# Fitting an antibody to a succinate dehydrogenase surface

How does an antibody grip a surface where greasy side chains, rigid prolines and charged groups sit side by side? Covering nonpolar atoms is generally favorable, but any polar group that loses its water needs a new partner. That is the problem posed by this site on a *Jannaschia* succinate dehydrogenase sequence.

Target: MRHEILLLPLALAACDTALGTEVSRAAAKSAVNPILAARFPGLPLEPATNCVIDNATGSEIVTLAGVAATGAAPDDTTMRIVLDIVRRPATIECIAAEGLPVLLQTL

Starting antibody Fv: VH: QVQLVQSGAEVKKPGASVKVSCKAFGYAFTYSLTHWVRQAPGQGLEWVGWIAAYNGKTNYAQKFQGRVTMTRDTSISTAYMELSRLRSDDTAVYYCARRLIVKNHLDIWGQGTMVTVSS VL: DIQMTQSPSSVSASVGDRVTIACRASESILDDLNWYQQRPGKAPQLLIYAADNLESGVPSRFSGSGSGTDFTLTINSLQPEDFATYYCQQNYLGTSTFGGGTKLEIK

Folding the sequences together gives this model.
Amino acid sequence: MRHEILLLPLALAACDTALGTEVSRAAAKSAVNPILAARFPGLPLEPATNCVIDNATGSEIVTLAGVAATGAAPDDTTMRIVLDIVRRPATIECIAAEGLPVLLQTL
Amino acid sequence: QVQLVQSGAEVKKPGASVKVSCKAFGYAFTYSLTHWVRQAPGQGLEWVGWIAAYNGKTNYAQKFQGRVTMTRDTSISTAYMELSRLRSDDTAVYYCARRLIVKNHLDIWGQGTMVTVSS
Amino acid sequence: DIQMTQSPSSVSASVGDRVTIACRASESILDDLNWYQQRPGKAPQLLIYAADNLESGVPSRFSGSGSGTDFTLTINSLQPEDFATYYCQQNYLGTSTFGGGTKLEIK
């Protein structure tokens, strides 16, 4: 009787991590857009949304994408996430590079 | 020397219109909102609306919808508020105030414009 | 429509006293609450923004606190120049509402 059990379970890589991230970023944009349009009604919406997404953490992106999937109006948690990202120095510099108000930096 | 300078006092009859101007000095007007806030004699502050200088977008308090029009001229850094079909309870001081576009507070206020509506 | 309930409507106090003014929102506004001082015959002036941030040039005896729906302005050790009317303001989702005001009078 020979035992030839050499099969190791292959680690499942997080399949489609790069694609899943791109889908999550696109979905997250749809959650961010209406918040920025309502809260900051003079911003060039597309560049400002890109600045927010570019300066969000991966977990923030996933959370925002989950909100977008529900189609619900933004709640306090979603508003806090977006506003926290807007207040980051890197986000402010991104927005400023788009020709927007310098005084954001004094928040 | 950032400041907002408003047009002078107005006396109007019921049914008329008034247009108040608010000229900005010492900052990039394009990257701001101008809020309009009124105060009747002996009363509190009442928000009328805002205009975004960049794109001309407006938002009005429900009470003034259909009677107020806000405009701006970016070439002279000036915001305007026009209130139509005036009545005696529109008698108030009308203030303009600056909000920088990504802030949420009114840091610079004009001196106020008294609008008196009487027969 | 977000309603702002401010209390008390008036208060009498002496120089050196501590005064607390309350403001309640009808629904959560996170930290998007501002406080203004208005002296008789003058335009309002910003004191505190985003609930607890002191505006430049405002004395440190002024402080703000709160988040969500319940907010407080505190003035420690009143000075003669502090006798004025105080207003809270929300500016959360593209609309704005002021509280009814609190008139602070010298006793």

Numbering runs sequentially along each chain, without an antibody numbering scheme. All structures and outcomes here are computational predictions evaluated at the interface, not measurements. Each variant is built on and compared with the current lead, initially the starting design.

## 1. Heavy-chain Y31F and light-chain D32N

Heavy-chain Y31 hydrogen-bonds to the backbone of target G99, while light-chain D32 forms salt bridges with target R39 and R87. Compared with the current lead, this variant shows a predicted loss of affinity.

The model cannot place it reliably. Removing a hydroxyl and a negative charge could cost those polar interactions, though either mutation might be responsible.

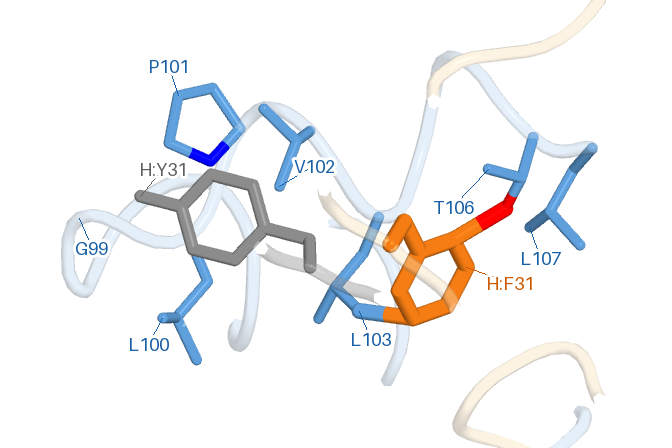
Heavy-chain Y31F near target G99 and L100, with the old side chain gray, the new one orange and target residues blue. Here and below, any dashes link polar atoms that lie close in one sampled model; the text follows the consensus of the predictions, so the two can differ.

## 2. Light-chain S28M and L30Y

In CDR-L1, S28 hydrogen-bonds to target D76, and L30 rests against target D76, M79 and R80. In this variant, the modelled interaction weakens.

The new contacts are uncertain. Methionine lacks serine's hydroxyl, and tyrosine may be too bulky for the leucine's place on the helix.

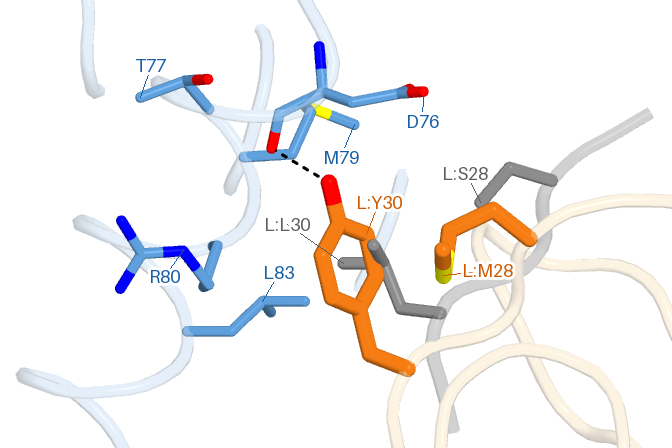
Light-chain S28M and L30Y beside target D76, M79 and R80.

## 3. Light-chain L30Y and G94M

The same leucine, lying against target D76, M79 and R80, now changes alongside G94 in CDR-L3, which grazes target A38. With both mutations, the antibody is predicted to bind more loosely.

No dependable structure emerges. Another setback involving L30Y casts suspicion on the tyrosine without isolating it.

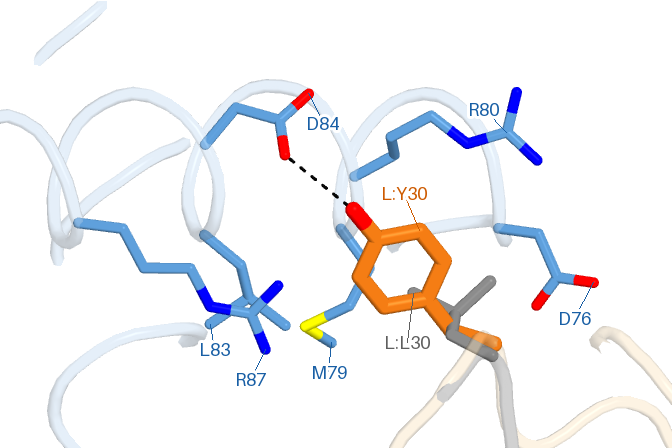
Light-chain L30Y with target M79, R80 and L83.

## 4. Heavy-chain R99Q and light-chain G94M

R99 in CDR-H3 hydrogen-bonds to the backbone of target R39; light-chain G94 only brushes target A38. Together, the mutations destabilize the computed complex.

Its geometry is unresolved. The shorter glutamine may fail to reach that backbone, but the methionine could also contribute.

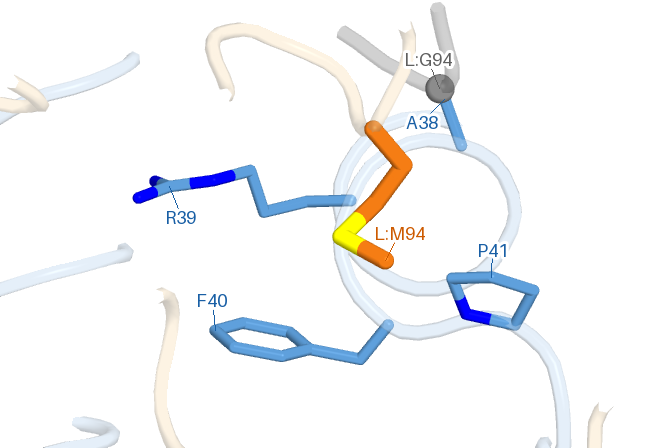
Light-chain G94M near target A38 and R39.

## 5. Light-chain Y92M

Y92 in CDR-L3 leans on target M79. Relative to the current lead, the antibody carrying Y92M loses predicted affinity.

Although its placement is unclear, the loss belongs to this mutation alone. A broad, rigid ring probably supports target M79 better than a flexible chain does.

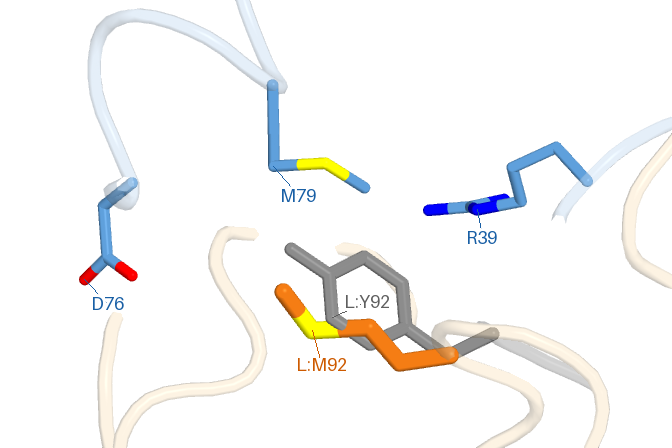
Light-chain Y92M with target R39, D76 and M79.

## 6. Heavy-chain N55T and K57I

Both CDR-H2 residues make glancing contact, N55 with target G42 and K57 with target A37 and P41. The predicted interaction is weaker in this variant.

There is no trustworthy bound model, and such light original contacts do not explain the loss.

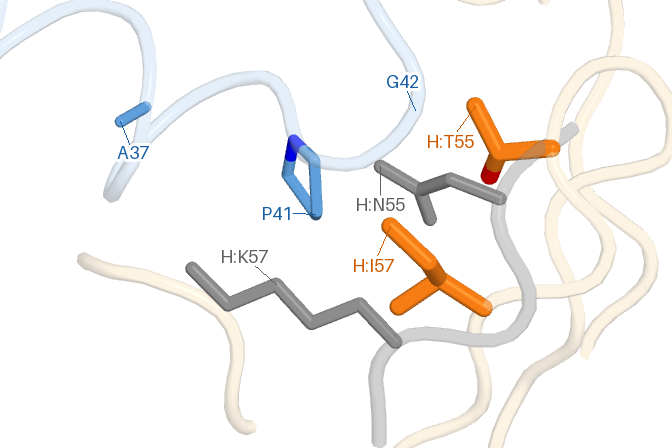
Heavy-chain N55T and K57I near target A37, P41 and G42.

## 7. Heavy-chain I101F and K103L

In CDR-H3, I101 sits against target G42 and L43, while K103 has no consistent partner. Once both change, the antibody is expected to hold the target more loosely.

Where the new side chains settle is uncertain. Phenylalanine might crowd the target loop, but its effect cannot be separated from K103L.

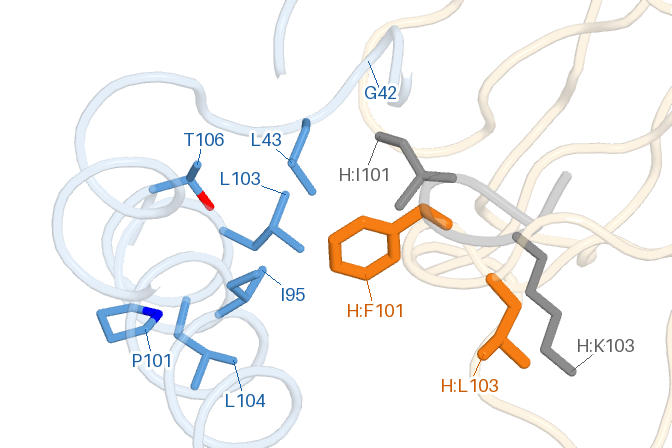
Heavy-chain I101F and K103L with target G42, L43 and L103.

## 8. Heavy-chain Y54F and I101R

Y54 in CDR-H2 contacts target P44, and heavy-chain I101 covers target G42 and L43. The computed result is a less stable complex.

No convincing arrangement is found. Arginine would bring a charge to a nonpolar patch, a plausible penalty, though the lost tyrosine hydroxyl may matter too.

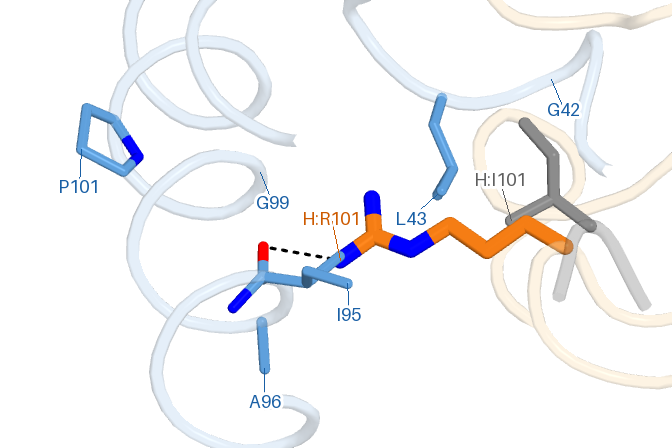
Heavy-chain I101R near target G42, L43 and I95.

## 9. Heavy-chain R99E and I101F

Heavy-chain R99 bonds to the backbone of target R39, with I101 nearby on target G42 and L43. Against the current lead, this pair shows lower predicted affinity.

The binding geometry remains in doubt. Charged glutamate cannot donate arginine's hydrogen bond, and phenylalanine may again fit poorly.

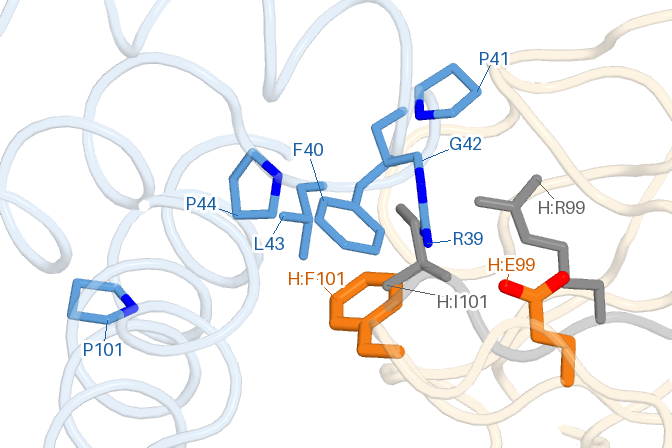
Heavy-chain R99E and I101F alongside target R39, G42 and L43.

## 10. Heavy-chain K57E and N104Q

Heavy-chain K57 skims target A37 and P41, while N104 in CDR-H3 touches and hydrogen-bonds to target R39. In this variant, the modelled interaction strengthens, and both mutations enter the current lead.

Q104 stays against target R39 and now bonds to its backbone, perhaps thanks to its extra methylene. E57 remains peripheral. Heavy-chain L100 and I101 gain contact with target T106 and P41, respectively, while light-chain D31 and D32 lose their salt bridges to target R87. The interface seems to shift, and neither mutation can take sole credit.

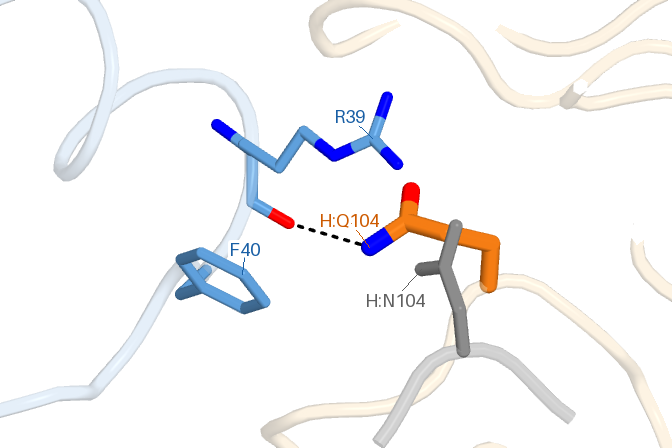
Heavy-chain N104Q beside target R39 and F40.

## 11. Heavy-chain E57K and I101F

Heavy-chain E57, at the fringe of target P41 and G42, reverts to lysine, and I101, against target P41, G42 and L43, becomes phenylalanine. With these mutations, predicted binding is far looser.

The complex cannot be modelled with confidence. The result fits a preference for glutamate at 57, a dislike of phenylalanine at 101, or both.

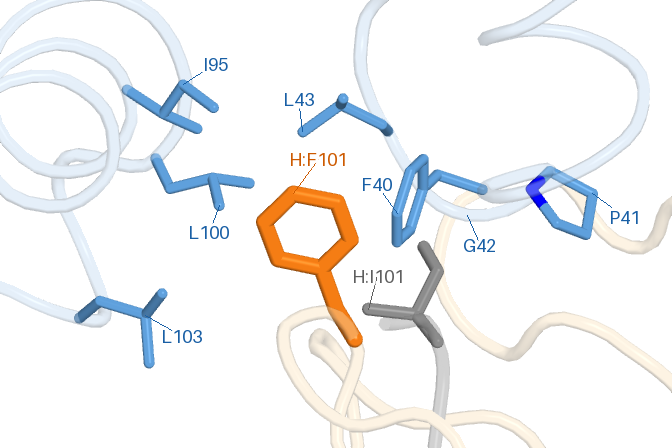
Heavy-chain I101F with target P41, G42 and L43.

## 12. Heavy-chain V102L and light-chain L93W

V102 in CDR-H3 contacts target F40 and L103; L93 in CDR-L3 contacts target A38 and M79. The pair stabilizes the predicted complex and is carried forward.

Heavy-chain L102 now meets target F40 and L43, and light-chain W93 keeps the leucine's partners. Light-chain Y92 gains a hydrogen bond to target D76, while heavy-chain I101 leaves target P41. Larger hydrophobic side chains plausibly fill the interface better, though their separate contributions are unknown.

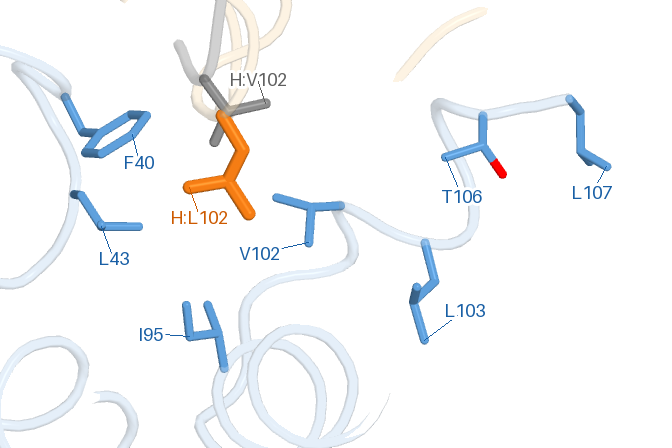
Heavy-chain V102L among target F40, L43 and L103.

## 13. Heavy-chain Y31S and R99V

Y31 in CDR-H1 now lies against target L100 and P101, and heavy-chain R99 still bonds to the backbone of target R39. Compared with the current lead, the variant loses computed affinity.

S31 touches target L103 instead, and V99 has no lasting contact. Heavy-chain Y54 and I101 pick up target L100, but A52 and Y54 lose target P41 and G42, respectively. The rearrangement probably fails to repay the missing ring and hydrogen bond.

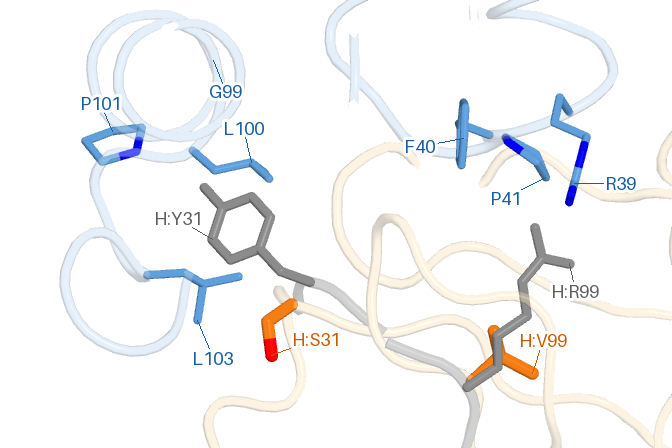
Heavy-chain Y31S and R99V with target R39, L100, P101 and L103.

## 14. Light-chain G94K

Light-chain G94, with no side chain, scarcely reaches target A38. In the G94K variant, the predicted interaction is stronger, making it the current lead.

K94 settles against target A38, and neighboring W93 gains target A72 and A73. Hydrogen bonds from heavy-chain Q104 to target R39 and light-chain Y92 to target D76 disappear. No salt bridge appears, so better packing is the likely benefit. Methionine might offer similar packing, but G94M appears only with other mutations that could mask it.

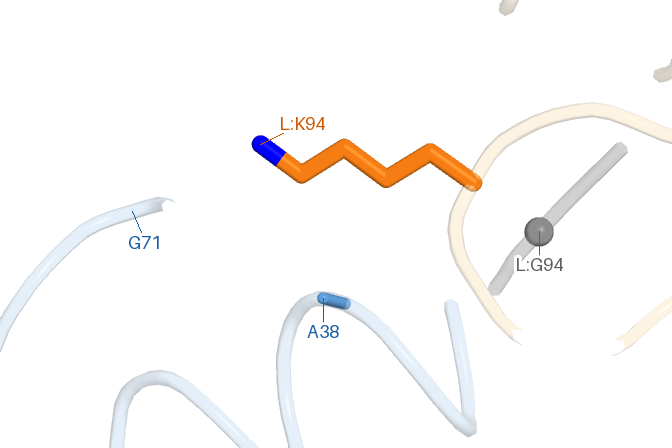
Light-chain G94K near target A38 and G71.

## 15. Heavy-chain A52L and E57Y

In CDR-H2, A52 nestles against target P41, while E57 lightly touches target P41 and G42. Once both are replaced, the antibody is predicted to bind much more loosely.

L52 contacts target G42 instead, and Y57 finds no stable partner. Heavy-chain Y54 loses target P44 and light-chain W93 loses target A72, although heavy-chain Q104 regains its backbone hydrogen bond. Added bulk at either position may displace the target's proline-rich loop, and losing the glutamate may also hurt.

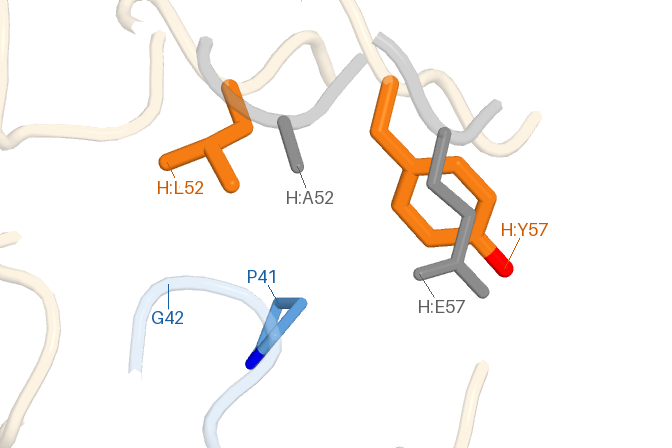
Heavy-chain A52L and E57Y beside target P41 and G42.

## 16. Heavy-chain Q104G

Heavy-chain Q104 lies along target R39. Replacing it with glycine destabilizes the modelled complex.

G104 hardly reaches that arginine, and heavy-chain R99 now sits close to it, positive charge near positive charge. Glutamine probably supplies packing while keeping the arginines apart.

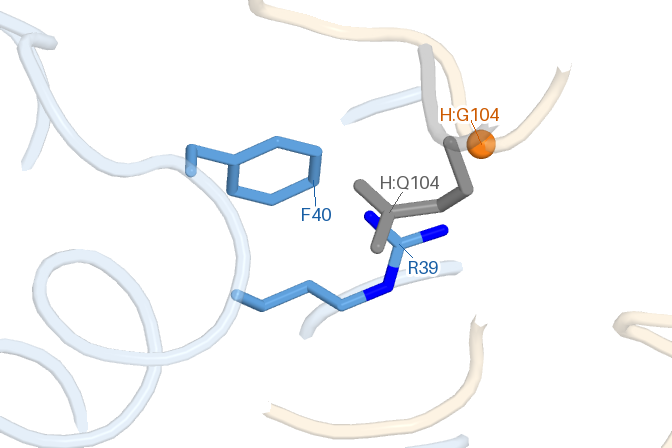
Heavy-chain Q104G with target R39 and F40.

## What this target wants

The best design is variant 14, carrying heavy-chain K57E, V102L and N104Q with light-chain L93W and G94K. Its predicted binding is far better than the starting design's, with moderate confidence in the interface.

Final antibody Fv: VH: QVQLVQSGAEVKKPGASVKVSCKAFGYAFTYSLTHWVRQAPGQGLEWVGWIAAYNGETNYAQKFQGRVTMTRDTSISTAYMELSRLRSDDTAVYYCARRLILKQHLDIWGQGTMVTVSS VL: DIQMTQSPSSVSASVGDRVTIACRASESILDDLNWYQQRPGKAPQLLIYAADNLESGVPSRFSGSGSGTDFTLTINSLQPEDFATYYCQQNYWKTSTFGGGTKLEIK

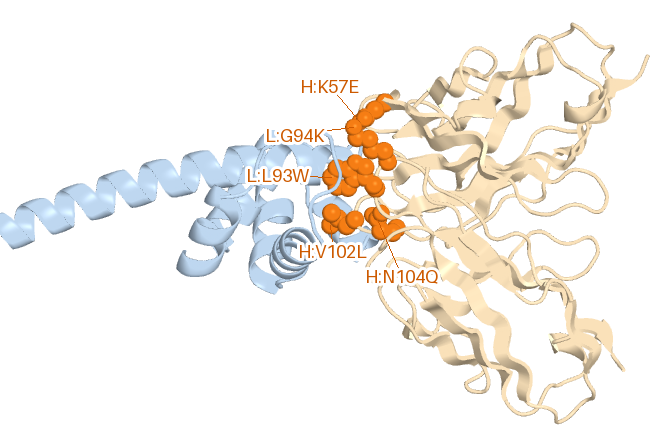
The final complex, with the target pale blue, the antibody pale orange and side chains that differ from the start as orange spheres.

The predictions favor surrounding target R39 with complementary partners: an acid at light-chain 32 for its charge, arginine at heavy-chain 99 for its backbone, and glutamine at heavy-chain 104 alongside it. The adjoining target loop, F40 to P44, suits closely fitted nonpolar and aromatic side chains, supplied by heavy-chain L33, W50, A52, Y54, I101 and L102. Heavy-chain Y31 and L100 cover the target's largely hydrophobic tail.

Around target M79, the models favor light-chain L30 and aromatic rings at 92 and 93, with S28 bonding to target D76 and K94 resting on target A38.

The clearest things to avoid, each isolated by a single mutation, are methionine at light-chain 92 and glycine at light-chain 94 or heavy-chain 104. Paired mutations also argue, less directly, against replacing heavy-chain R99, putting a ring or positive charge at heavy-chain 101, or adding bulk at heavy-chain 52 or light-chain 30.